Shaping a nanobody against a fatty acid-binding protein

The starting design is a 120-residue nanobody (VHH) that rests all three of its CDR loops on its target, the fatty acid-binding protein homolog 5-like from Enteropneusta. All structures here are computed, and every verdict on binding comes from a prediction, not a measurement.

Target sequence: MASLAEFAGKWVFVKHENSEPLFAEMGIPDVAAKAMAAAKPSLEIYEDDGCWVLKEASQSSPKPHLEKFKLGEPTDILTMFGKRKIIATLEDGKLYTRGTTPGDDLVAVRELVGDQLVAKVTKNNVTGVCYFCRA

Starting design: EVQLVESGGGLVQPGGSLRLSCTTSTSLFRGAPMGWYRQAPGKQRELVASIDFFGNTDYADSMKGRFTISRDNARNTVFLEMNNLTTEDTAVYYCNARVRLSYDDSIDYWGQGTQVTVSS

Here is the predicted structure of the unmutated complex.
Amino acid sequence: MASLAEFAGKWVFVKHENSEPLFAEMGIPDVAAKAMAAAKPSLEIYEDDGCWVLKEASQSSPKPHLEKFKLGEPTDILTMFGKRKIIATLEDGKLYTRGTTPGDDLVAVRELVGDQLVAKVTKNNVTGVCYFCRA
Amino acid sequence: EVQLVESGGGLVQPGGSLRLSCTTSTSLFRGAPMGWYRQAPGKQRELVASIDFFGNTDYADSMKGRFTISRDNARNTVFLEMNNLTTEDTAVYYCNARVRLSYDDSIDYWGQGTQVTVSS
Repeated sequence: MASLAEFAGKWVFVKHENSEPLFAEMGIPDVAAKAMAAAKPSLEIYEDDGCWVLKEASQSSPKPHLEKFKLGEPTDILTMFGKRKIIATLEDGKLYTRGTTPGDDLVAVRELVGDQLVAKVTKNNVTGVCYFCRA
Repeated sequence: EVQLVESGGGLVQPGGSLRLSCTTSTSLFRGAPMGWYRQAPGKQRELVASIDFFGNTDYADSMKGRFTISRDNARNTVFLEMNNLTTEDTAVYYCNARVRLSYDDSIDYWGQGTQVTVSS
């Protein structure tokens, strides 16, 4: 059974790269793009009752946001743009999150590079990157 | 400056159809959930239909499958197709865009409204 054990733990924001061009490519309004670029989120990754949980928090969002899934199983997550149907998979040590609705071509990839968690999101060949280190 | 401009309202007979359009002043609303609300004289503004970026729709129960919301992100436009209209549908219809800044914070943008009148 595939496992995200190596991703588990608490992660603090380090920096992001190319986030505003990515947000523009996604059609995110400028005021929201600036707010998201300033957020400096933290992540906690853990297993709960056979599911994996990605818990995101920031000062601008006091209530933590949770994405809960089992690898390879379709699930719904809530995004700031609405409900998204996704499948998360572990491929070559990387956590991929892909939309399953026709036309949803947004791909998220998380990987461990040295002591950092590197999260990449790609839309139309524009990739934004966010870096985290262990807390 | 952000503006929402509604069009397509007017006078229609019972049983008729109308298509409302809402065009934004900037392409940056493609990522925002959008919706239609209406307000009849003496009534509170109520949700008619909403659509998020991924195409998930929500309808008020009273619309009973007669109304369809859709969006064309390439044209920055949201539509409300209204069929089998009755006098009870007479109201000012408002376009809304909800721009979230975080999961706990958002800004609502409203158009000026377009009148729909259903009368014999």

Numbering runs sequentially along each chain, without an antibody scheme, and residues are the binder's unless marked as the target's. CDR1 lies against the target's loop at G27 and P29. CDR2 covers target F81 through R84, with D52 and N56 hydrogen bonding to the backbone of target K83. CDR3 sets L101 on the target's helix at V31, A32 and A35, and reaches target M80 and the target's S60 to K63 loop. Each mutant is made from and compared with the baseline, the best design so far.

1. What does G31S do in CDR1? Result: It scores above the starting design and becomes the baseline. Glycine makes only a backbone hydrogen bond with target G27. Serine still bonds to that backbone and also touches target F81, so a small polar side chain seems to add contact without giving up the link to the loop.

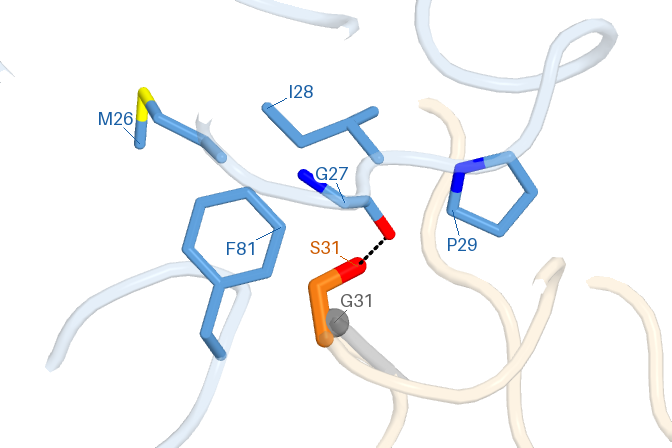
G31S beside target G27 and F81, with the old side chain gray, the new one orange and target residues blue. Throughout, dashed lines are the polar contacts of just the one model drawn; the text counts only contacts that most of the models share.

2. How does F53W+Y109H fare? Result: The mutant scores far below the baseline and is dropped. In the baseline, F53 of CDR2 lies against target F81 and shares a backbone hydrogen bond with it, while Y109 of CDR3 grazes target V31. The mutant cannot be placed reliably on the target. Tryptophan may be too bulky here, but its effect cannot be separated from the histidine's.

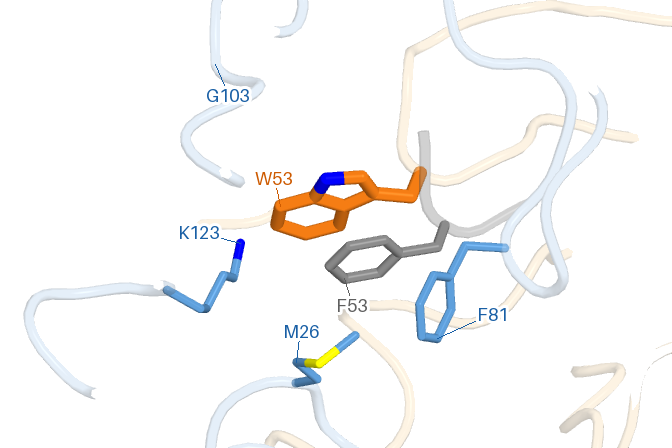
F53W with target M26, F81, G103 and K123.

3. What about F53I+Y109F at the same positions? Result: This pair scores above the baseline, and both substitutions carry forward. I53 keeps a nonpolar contact with target F81 but loses the backbone hydrogen bond, and F109 has no lasting contact with the target. A compact hydrophobic side chain may fit well against the target's ring, though the contacts do not explain the gain or show which substitution provides it.

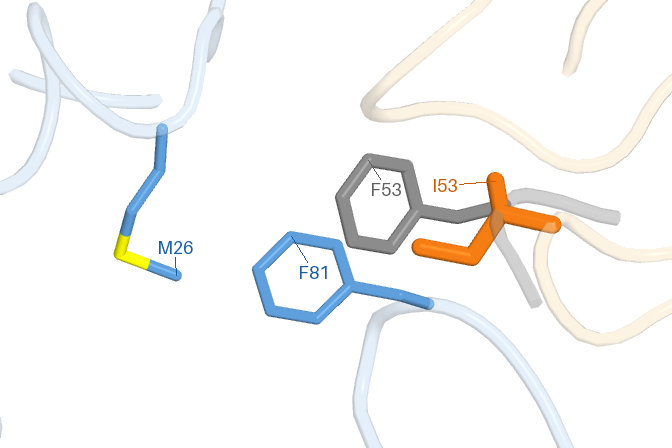
F53I with target M26 and F81.

4. What happens with P33D+I53R? Result: It falls far below the baseline. P33 in CDR1 and I53 in CDR2 both lean on target F81, and with both replaced the prediction finds no convincing arrangement. Charged groups are costly to strip of water, which probably makes them poor neighbours for this nonpolar ring.

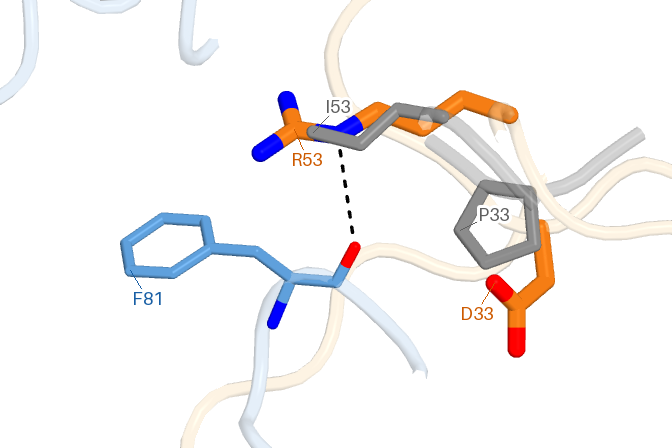
P33D+I53R around target F81.

5. How does F54D compare? Result: On its own, this substitution scores far below the baseline. F54 in CDR2 spreads over target F81, G82, K83 and R84, whereas the aspartate mutant has no dependable placement. An acid might seem a natural partner for lysine and arginine, but this stretch appears to favor a broad ring lying across it.

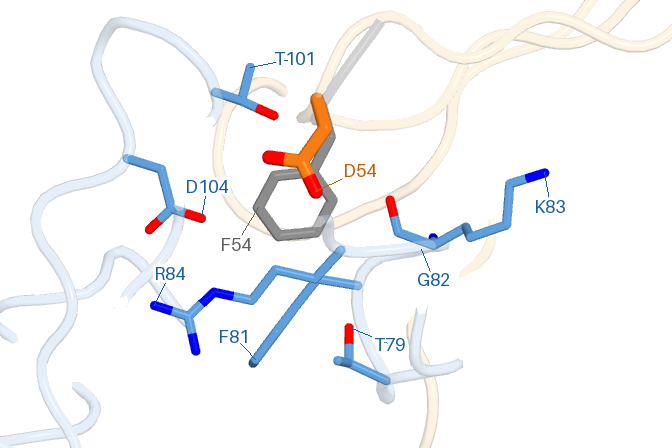
F54D laid onto the earlier design's pose, near target F81, G82, K83 and R84.

6. What comes of two aromatic substitutions in CDR1, S27F+S31Y? Result: The score lands far below the baseline. F27 touches target G27 just as serine does. Y31 keeps the contact that S31 now makes with target I28 and adds target F81, but loses the hydrogen bond to the backbone of target G27. That loss is a plausible cause, although F27 may contribute.

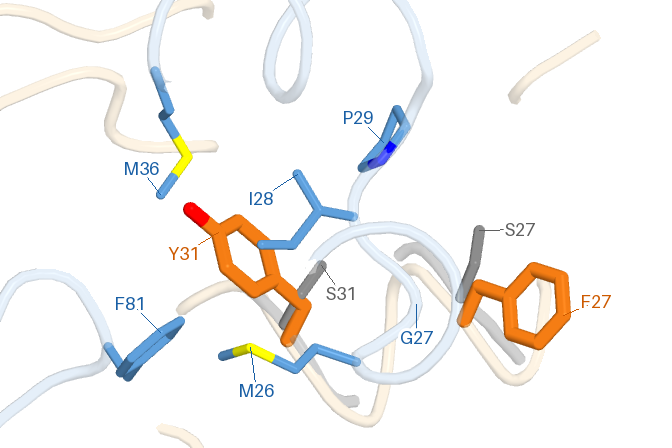
S27F+S31Y with target G27, I28 and F81.

7. Where does F54Y+S106A stand? Result: It scores above the baseline and takes its place. Y54 covers the same target residues as phenylalanine, F81 through R84, and position 106 in CDR3 makes no persistent contact as either serine or alanine. Tyrosine preserves the ring and adds a hydroxyl that may suit the polar surroundings, but the unchanged contacts leave the source of the gain open.

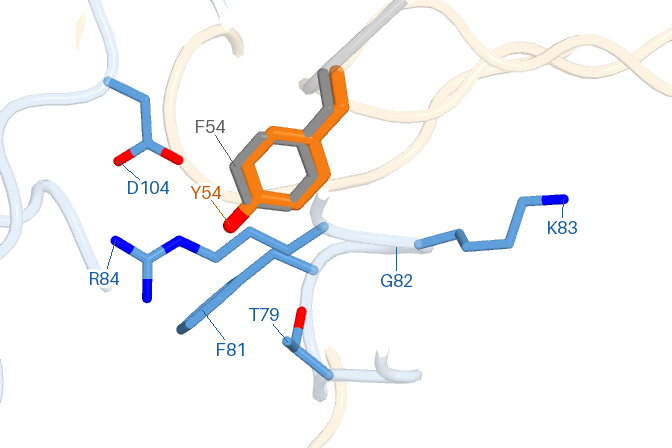
F54Y against target F81, G82, K83 and R84.

8. What is the effect of S31A+Y54F? Result: The mutant comes in below the baseline. A31 still touches target I28 but no longer bonds to target G27, while F54 keeps the tyrosine's contacts. In CDR3, S102 loses its packing against target S60, and Y103 its backbone hydrogen bond to target S61. Each substitution removes a hydroxyl, and either removal could matter.

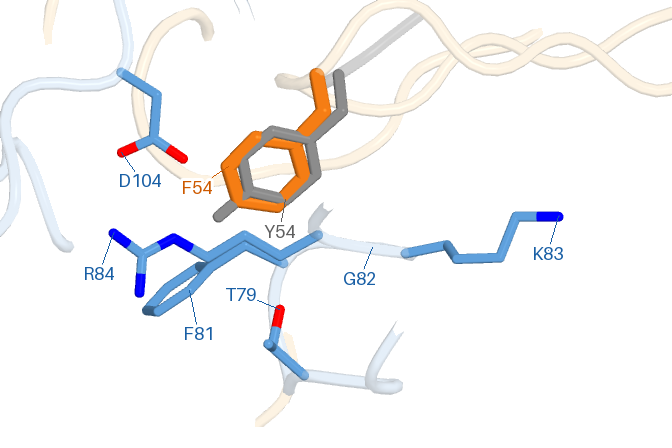
Y54F against target F81, G82, K83 and R84.

9. How does the design respond to L28Y+D104M? Result: It scores far below the baseline. L28 in CDR1 only brushes target G27 and P29, while the binder's D104 in CDR3 rests on target S61 and makes a backbone hydrogen bond to it. No reliable complex emerges for the mutant. Methionine may suit that polar loop poorly, or tyrosine may crowd CDR1.

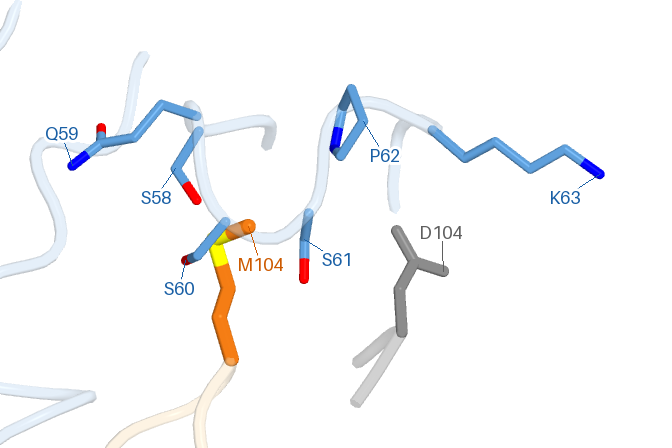
Binder D104M laid onto the earlier design's pose, near target S60, S61, P62 and K63.

10. What does Y54L+S102T change? Result: The score drops far below the baseline. Y54 covers target F81 through R84, and S102 in CDR3 hydrogen bonds to target S61 and the backbone of target S60. The mutant's position on the target is uncertain. Leucine lacks a flat ring and threonine adds a methyl group at a closely bonded site, so either could spoil the fit.

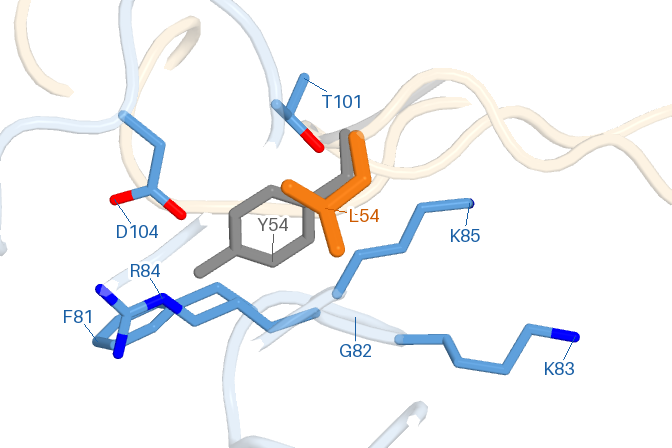
Y54L laid onto the earlier design's pose, near target F81 through K85.

11. What does P33S do by itself? Result: It scores below the baseline, so proline stays. P33 sits against target F81, whereas serine holds no stable contact with the target. Proline probably supplies a useful nonpolar surface and may also steady the shape of CDR1.

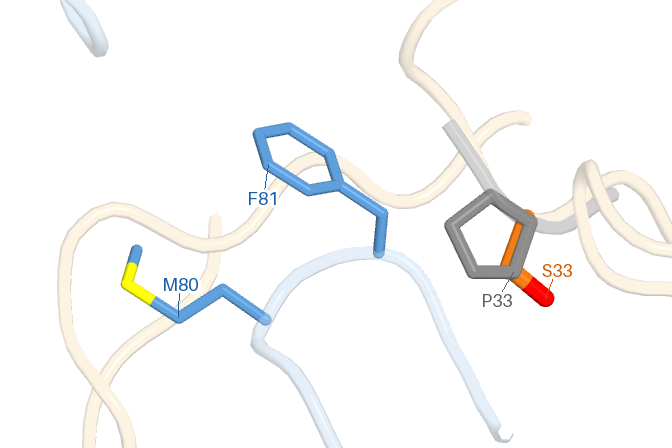
P33S with target M80 and F81.

12. How does S31Q fare? Result: This mutant ends up far below the baseline. Glutamine touches target G27 and F81 but gives up serine's hydrogen bond to target G27 and its contact with target I28. S27 also comes away from target G27, and L101 from target V31 and A32. The longer side chain seems to disturb the seating of CDR3 as well as its own loop.

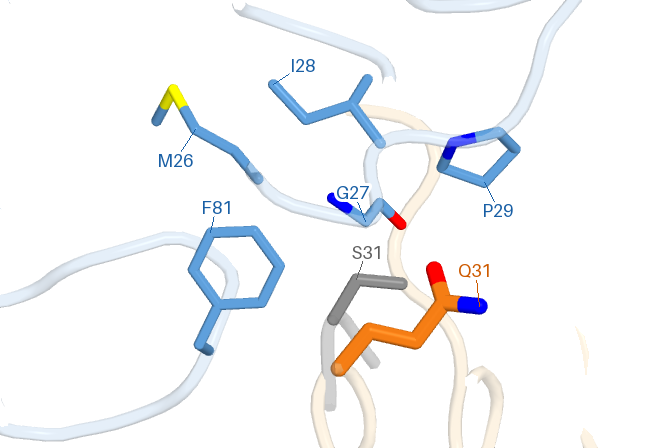
S31Q with target G27, I28 and F81.

13. And S31H+D52E? Result: The pair scores far below the baseline. H31 touches target I28, P29 and F81 without bonding to target G27. E52 keeps aspartate's contact with target G82 and its bond to the backbone of target K83, and now packs against that lysine too. Meanwhile Y54 leaves target F81, G82 and K83 for target T101 and D104. Either larger side chain could be displacing the ring.

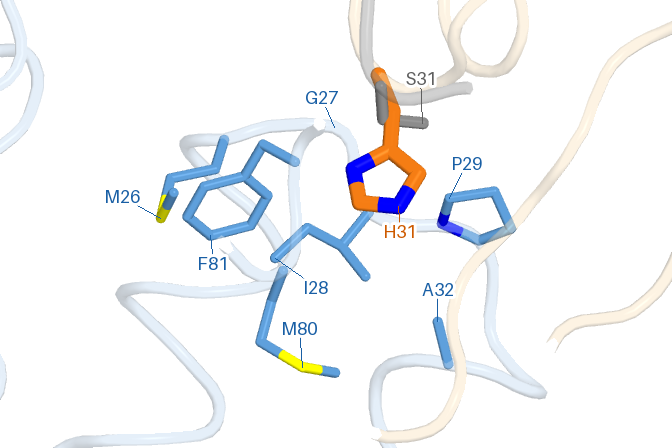
S31H with target G27, I28, P29 and F81.

14. What follows from R30M in CDR1? Result: It scores about level with the baseline and is not kept. Arginine only skims target M26, while methionine settles against it. The closer nonpolar contact brings no clear predicted benefit, suggesting that this position contributes little.

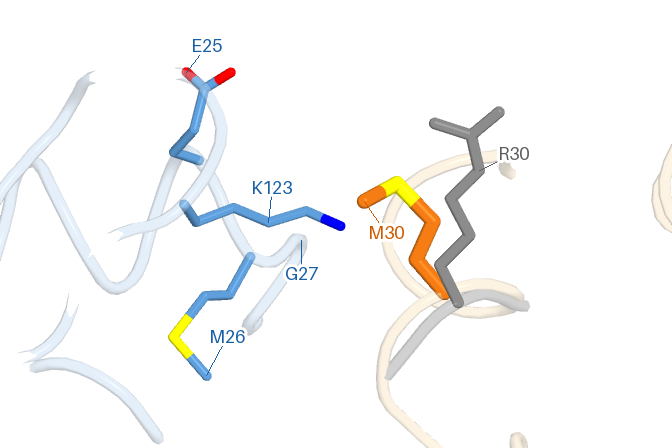
R30M with target E25, M26, G27 and K123.

15. Where does S31Q+N56D land? Result: It scores far below the baseline. S31 and N56 hydrogen bond to the target's backbone at G27 and K83 respectively, and the mutant has no trustworthy placement. S31Q alone already causes a large drop, so this says little about N56D.

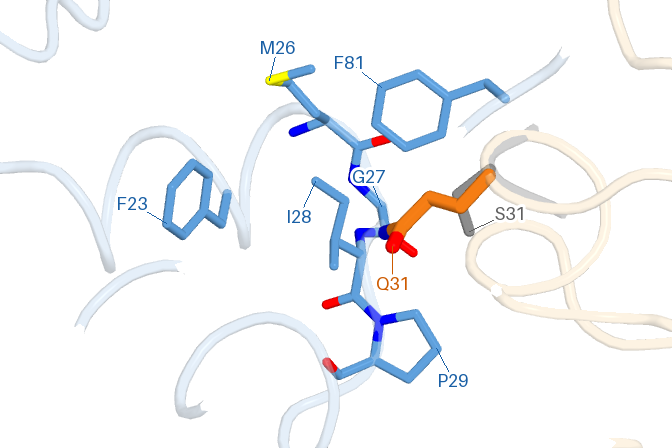
S31Q laid onto the earlier design's pose, near target G27, I28 and F81.

16. What happens with N56D+L101F? Result: The mutant scores below the baseline. D56 still touches target K83 but trades the hydrogen bond to its backbone for a salt bridge. F101 keeps target A32 and A35 but loses leucine's contact with target V31. The salt bridge may not repay the lost bond, or the rigid ring may follow the helix less well than leucine.

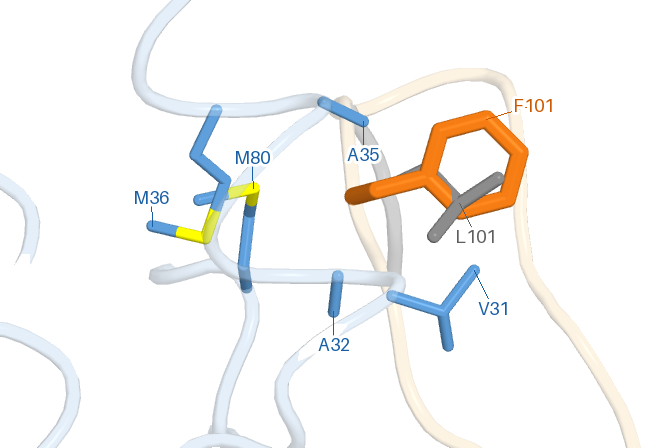
L101F with target V31, A32, A35 and M36.

17. How does R30L+S31I compare? Result: Its score is far below the baseline. L30 loses arginine's faint contact with target M26. I31 touches target M26, G27, I28 and F81 but lacks serine's hydrogen bond, and L101 slips off target V31. Wider nonpolar contact at position 31 apparently cannot stand in for a small hydroxyl-bearing side chain.

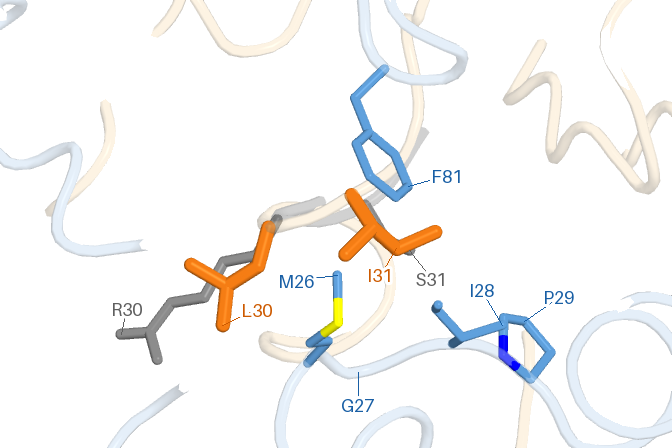
R30L+S31I with target M26, G27, I28 and F81.

18. What does R30L+I107L do? Result: The score roughly matches the baseline, which stays as it is. L30 lightly brushes target M26 and G27, L107 in CDR3 lies on target V31 as isoleucine does, and S31 gains a contact with target F81. Since R30L is tolerated here, S31I is the likelier cause of the previous mutant's drop.

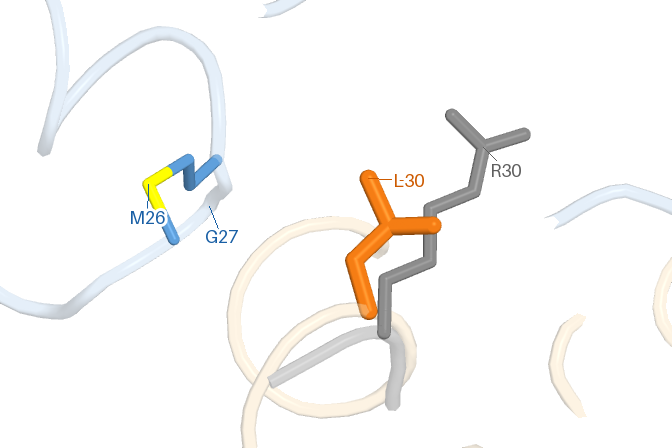
R30L with target M26 and G27.

The best design overall is mutant 7, which carries G31S+F53I+F54Y+S106A+Y109F. It scores far above the starting design, and its interface is predicted with confidence.

Final design: EVQLVESGGGLVQPGGSLRLSCTTSTSLFRSAPMGWYRQAPGKQRELVASIDIYGNTDYADSMKGRFTISRDNARNTVFLEMNNLTTEDTAVYYCNARVRLSYDDAIDFWGQGTQVTVSS

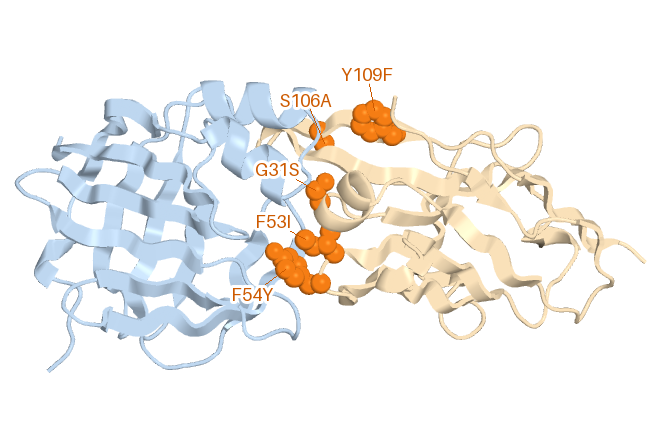
The whole final complex, with the target pale blue, the binder pale orange and side chains that differ from the start as orange spheres.

What does this target want from a binder? In CDR1, the predictions favor serine at position 31, small and able to hydrogen bond to the backbone of target G27. Around target F81 they favor compact nonpolar side chains, P33 and I53. Across target F81 through R84 they favor an aromatic ring at position 54, tyrosine in the best design, flanked by D52 and N56 bonding to the backbone of target K83. In CDR3, the favored design keeps aliphatic L101 and I107 on the target's helix, and S102, Y103 and D104 hydrogen bonded to the target's loop at S60 and S61, though none of these is tested alone.

Position 30 appears tolerant, and position 107 accepts leucine. The predictions argue against larger side chains at 31, removing the ring at 54 and replacing the proline at 33 with a polar residue. On the weaker evidence of paired substitutions, they also disfavor tryptophan or arginine at 53.